An arginine on a loop stands out in this binding site on a Bacillaceae SRPBCC family protein, a positive charge beside a largely nonpolar surface of helix and strands. The binder is a helical miniprotein of 78 residues.

Target sequence: MGNGIHHVNVNASRSDVWTFIRDINAWAPLVPGYKEHTIYSDNQSTWKFTVHYGVVTKKIHVNVRITDWKEPSEVKFTLQGINQRFTGAGYFKADEVNTAITRMTGSLSIESTSPVAKVLQNAFDKMVAELTRELTIAMGEVIERNKI

Starting binder: GLTVEELKARRRRESDRFVAEVAESLGPKKLDAKARRELEAFRDRLRRIGDRQAEADPSVPFKEILVGAIISDLFPAQ

All structures and binding changes described here are computed, not measured.

## Step 1: Gln53Leu/Phe75Leu

What if leucines replace binder Gln53 in helix 2 and Phe75 in the tail loop?

Prediction: The pair is expected to reduce affinity. Gln53 originally hydrogen-bonds to the backbone of target Val55, while Phe75 nestles among target Lys58, Ile60, Gln84 and Phe86. The variant cannot be placed reliably, and the starting design remains the current lead.

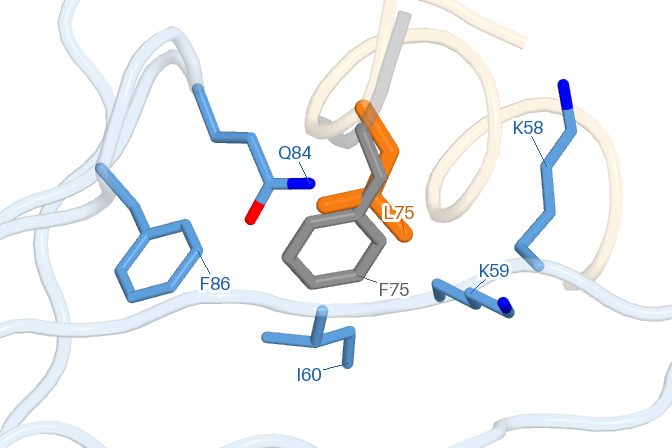
Phe75Leu, with the old side chain gray, the new one orange, and target residues including Lys58, Ile60 and Phe86 blue. Here and below, any dashes link polar atoms that lie close in one sampled model; some don't hold up in repeat predictions, and the text doesn't count them.

## Step 2: Ile71Phe/Leu74Tyr

How do two aromatic rings fare in binder helix 3?

Prediction: Reduced affinity is expected. Ile71 lies against target Val51, Tyr53 and Met127, and Leu74 against target Phe124. Rings may crowd these spots, though no dependable structure confirms it.

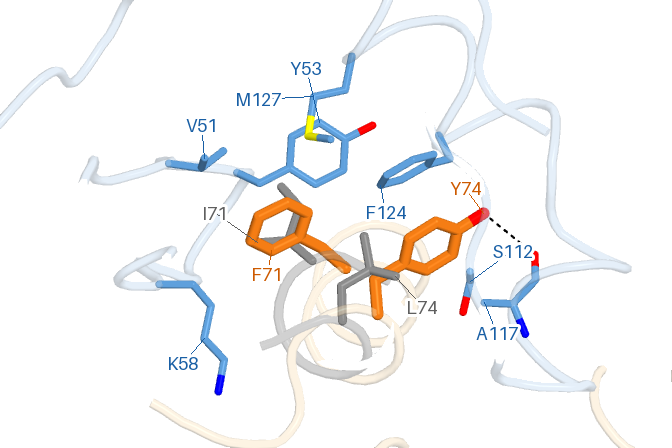
Ile71Phe/Leu74Tyr near target Tyr53, Phe124 and Met127.

## Step 3: Phe42Ile

What does trading a ring for isoleucine do in binder helix 2?

Prediction: This mutation is expected to reduce affinity. Phe42 rests on target Val116, and without it the binder's placement is uncertain. Isoleucine is also nonpolar but may lack the reach.

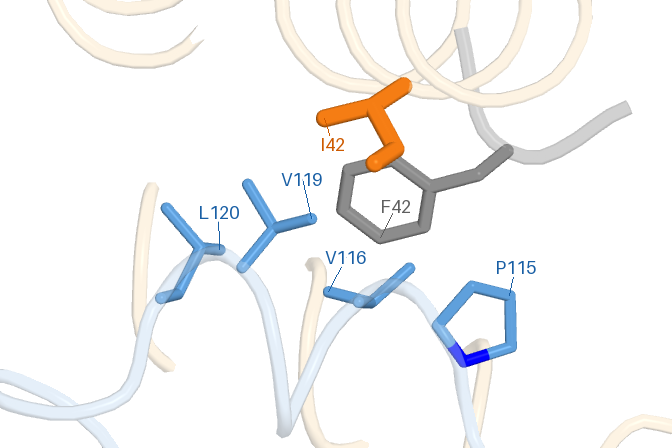
Phe42Ile near target Val116 and Leu120.

## Step 4: Ile71Ala/Asp73Glu

What if one side chain in binder helix 3 shrinks and another lengthens?

Prediction: Affinity is expected to fall. Alanine removes most of Ile71's nonpolar bulk, and glutamate may disturb Asp73's salt bridge to target Arg85 and hydrogen bond to target Ser114. No reliable complex emerges, and either mutation could be responsible.

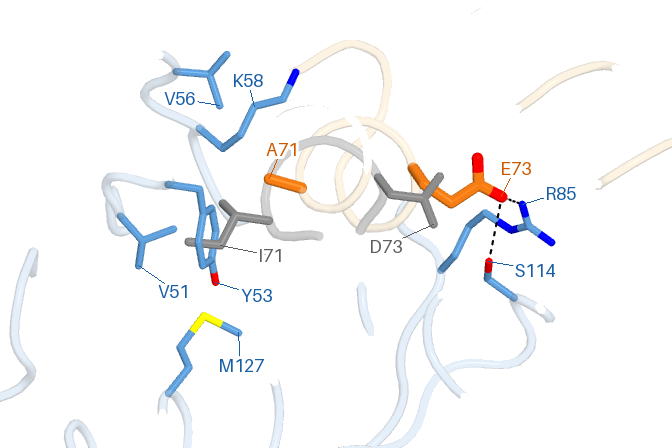
Ile71Ala/Asp73Glu near target Tyr53, Arg85 and Ser114.

## Step 5: Gln53Leu

What does leucine at binder position 53 do alone?

Prediction: Affinity is expected to hold steady. This position loses its hydrogen bond to target Val55, while nonpolar contacts rearrange elsewhere. That points to Phe75Leu as the likelier cause of the loss in step 1.

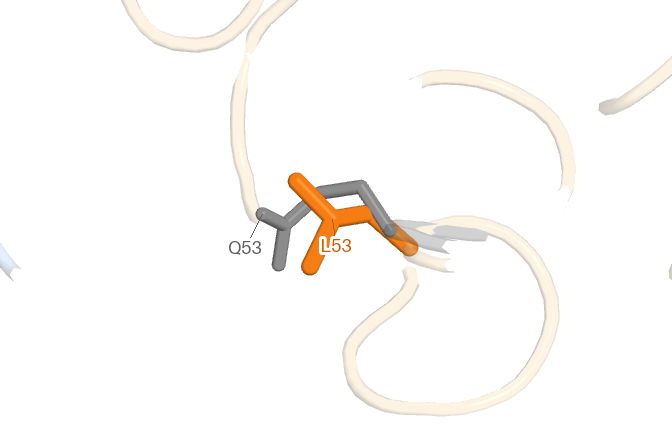
Gln53Leu, with the old binder overlaid on the new pose.

## Step 6: Phe18Tyr

Does adding a hydroxyl in binder helix 1 matter?

Prediction: Little change in affinity is expected. Either ring lies against target Leu120, so the hydroxyl appears to add nothing.

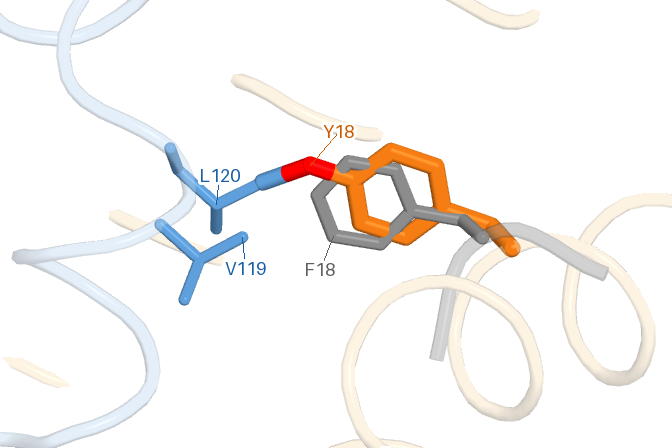
Phe18Tyr beside target Val119 and Leu120.

## Step 7: Glu64Gly

What if binder helix 3 gives up this acidic side chain?

Prediction: The mutation is expected to leave affinity much the same. A hydrogen bond to target Tyr53 dwindles to a glancing contact, perhaps offset as binder Ile71 meets target Lys58.

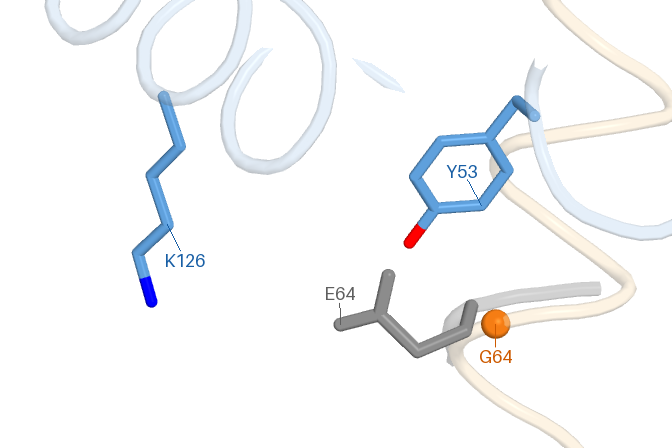
Glu64Gly near target Tyr53 and Lys126.

## Step 8: Lys8Arg/Glu64Gly

And if that glycine comes with an arginine in binder helix 1?

Prediction: Expected affinity again stays level. Neither residue at position 8 steadily engages the target, and Gly64 only grazes target Tyr53. No mutation so far is carried forward.

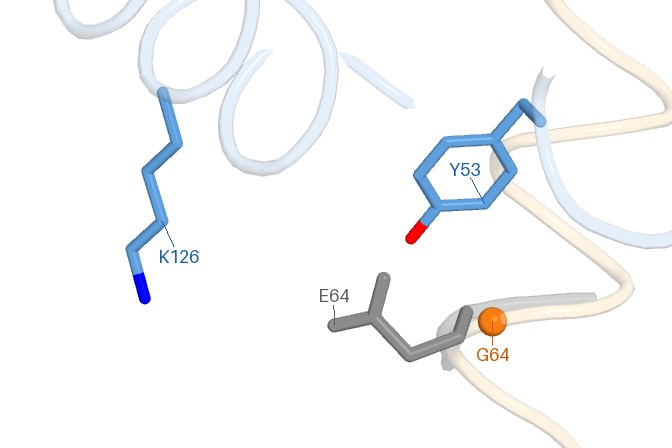
Glu64Gly in the double mutant, near target Tyr53 and Lys126.

## Step 9: Ala35Gly/Phe42Glu

How do glycine and glutamate fare in binder helix 2?

Prediction: Together they are expected to reduce affinity sharply. Ala35 only brushes target Pro115, whereas Phe42 covers target Val116. The variant has no trustworthy placement. A charge probably suits this nonpolar patch poorly, and glycine may also loosen the helix.

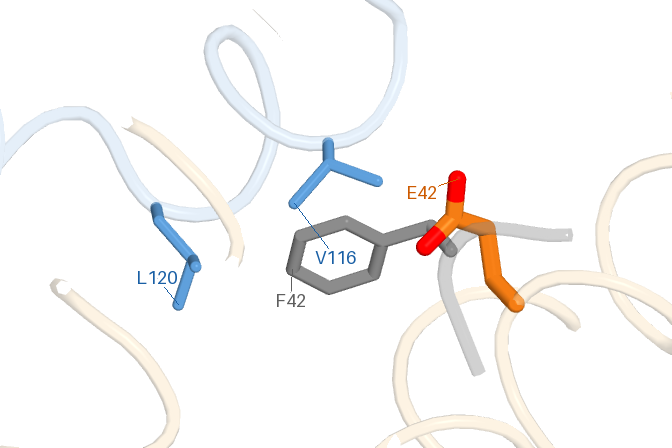
Phe42Glu near target Val116 and Leu120.

## Step 10: Glu38Leu/Ala77Asp

What if the binder loses an acid in helix 2 and gains one in its tail?

Prediction: The pair is expected to enhance affinity, and it becomes the current lead. Ala77 scarcely reaches target Lys58, but Asp77 forms a salt bridge with it and a hydrogen bond to target Gln84. Leu38 gives up glutamate's salt bridge to target Arg85 and skims target Pro115, Val116 and Val119. The whole binder shifts, bringing its Leu39 onto target Val119. The new tail bonds plausibly help, but neither mutation is tested alone.

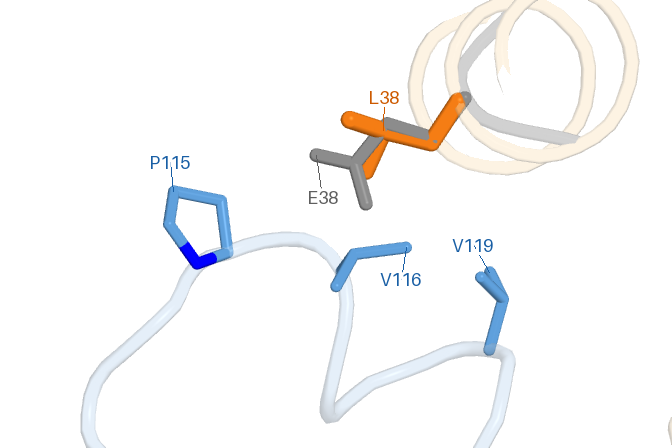
Glu38Leu near target Pro115, Val116 and Val119, with the old binder overlaid on the new pose.

## Step 11: Val67Lys

What does a long, positive side chain do in binder helix 3?

Prediction: Enhanced affinity is expected, so Lys67 joins the current lead. Valine hardly reaches target Met127. Lysine lies along target Tyr53 and Met127 and forms a salt bridge with target Glu130, suggesting a role for its hydrocarbon stem and perhaps its charge.

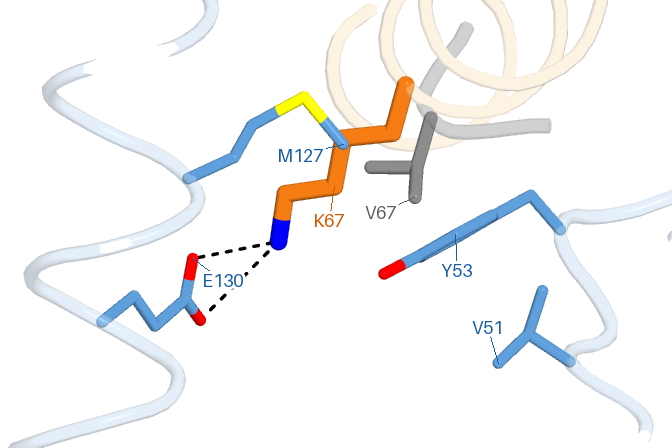
Val67Lys among target Tyr53, Met127 and Glu130.

## Step 12: Leu38Met/Arg52Ser

What follows from methionine and serine in binder helix 2?

Prediction: These mutations are expected to reduce affinity. Met38 keeps leucine's contact with target Pro115 and adds Val116, but serine loses most of Arg52's contact with target Val55. That loss may outweigh the gain, although the effects are not separated.

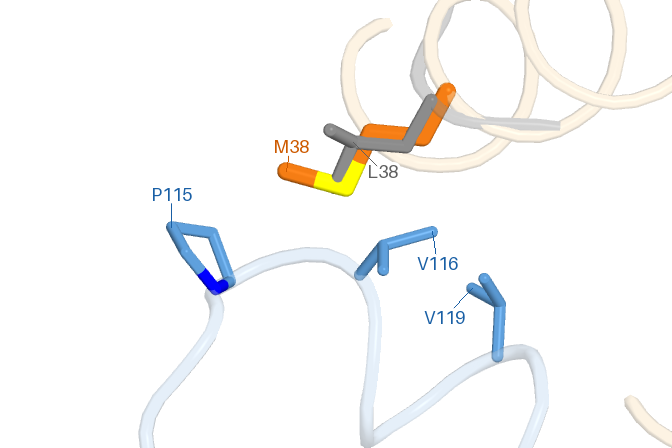
Leu38Met beside target Pro115, Val116 and Val119.

## Step 13: Lys67Ile/Gln78Phe

What if binder position 67 and the tip of the tail both turn nonpolar?

Prediction: A large reduction in affinity is expected. Ile67 still meets target Tyr53 but loses Met127 and Glu130. Phe78 keeps the backbone hydrogen bond to target Asn83 and spreads over Asn83, Gln84 and Arg85. Losing lysine is the more visible cost, but the ring may share the blame.

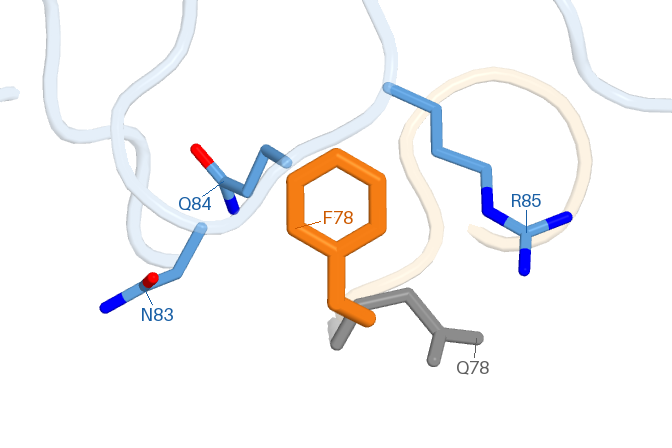
Gln78Phe against target Asn83, Gln84 and Arg85.

## Step 14: Asp73Ala

What happens when this acid in binder helix 3 is trimmed to alanine?

Prediction: The mutation is expected to enhance affinity and enters the current lead. The backbone hydrogen bond to target Ser114 survives, contact with target Val116 goes, and binder Phe75 gains target Gln84. Asp73 no longer pairs with target Arg85 going into this step, so alanine may remove an unpartnered charge from a nonpolar surface.

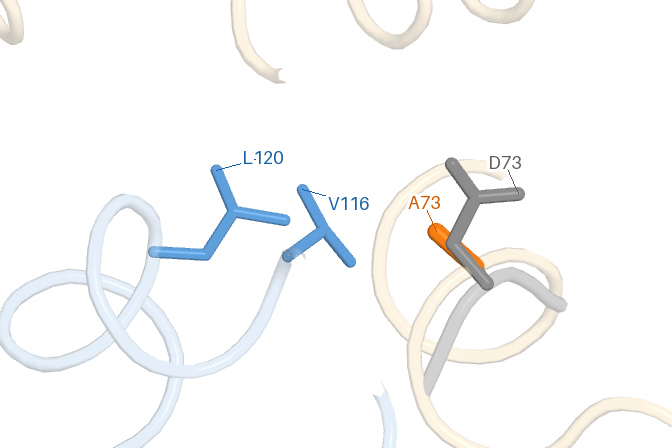
Asp73Ala near target Val116 and Leu120.

## Step 15: Gln53Val/Lys67Asn

How do shorter side chains fare at binder positions 53 and 67?

Prediction: They are expected to reduce affinity. Val53 touches target Gly54 but loses glutamine's packing and hydrogen bond with target Val55. Asn67 keeps target Met127 but not Tyr53. Either loss could matter.

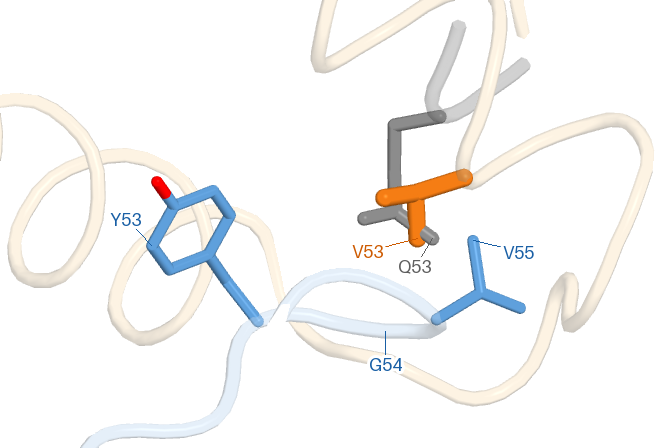
Binder Gln53Val near target Tyr53, Gly54 and Val55.

## Step 16: Glu64Phe

What does a ring do at binder position 64 in helix 3?

Prediction: No appreciable change in affinity is expected, and the current lead stands. Glu64 leans on target Tyr53, which phenylalanine merely grazes. As with glycine, this suggests the position contributes little.

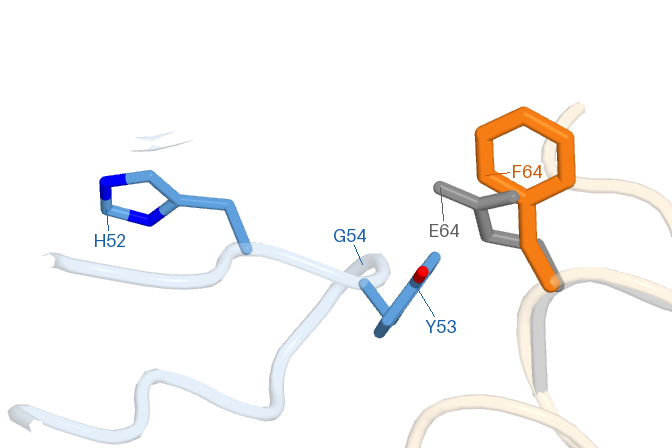
Glu64Phe near target His52, Tyr53 and Gly54.

## What does this target want from a binder?

The best design in the series comes from step 14. It carries Glu38Leu/Val67Lys/Asp73Ala/Ala77Asp, has a confidently modelled interface, and is expected to bind far better than the start.

Final binder: GLTVEELKARRRRESDRFVAEVAESLGPKKLDAKARRLLEAFRDRLRRIGDRQAEADPSVPFKEILKGAIISALFPDQ

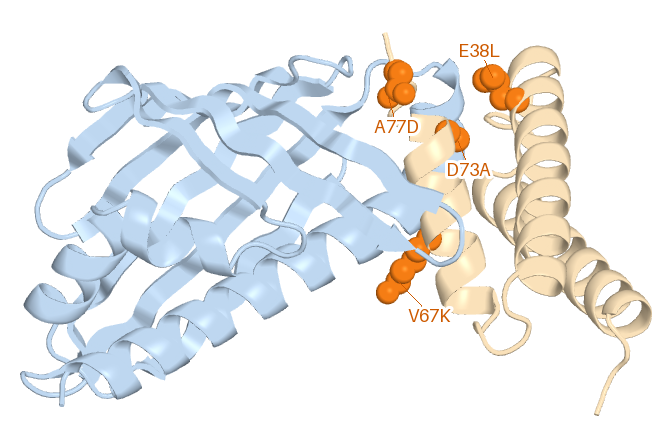
The final complex, with the target pale blue, the binder pale orange, and side chains that differ from the start as orange spheres.

The predictions favor a nonpolar core: binder Phe42 against the target helix at Leu120, Ile71 against target Tyr53 and Met127, and Leu74 and Phe75 around target Phe124. Of these binder residues, only Phe42 is tested alone.

Around that core, they favor a long lysine at binder position 67, whose packing on target Tyr53 and Met127 persists in the final model although its salt bridge does not. They also favor alanine at 73, and Leu38 together with an Asp77 that pairs with target Lys58. Binder Arg52 and Gln53 hold the backbone of target Val55, though Gln53 is replaceable in the starting design. Binder positions 18 and 64 tolerate the mutations tried.

The predictions argue against a smaller or charged residue at binder position 42. On the weaker evidence of paired mutations, they also discourage resizing 71, 74 or 75, or shortening 52 or 67.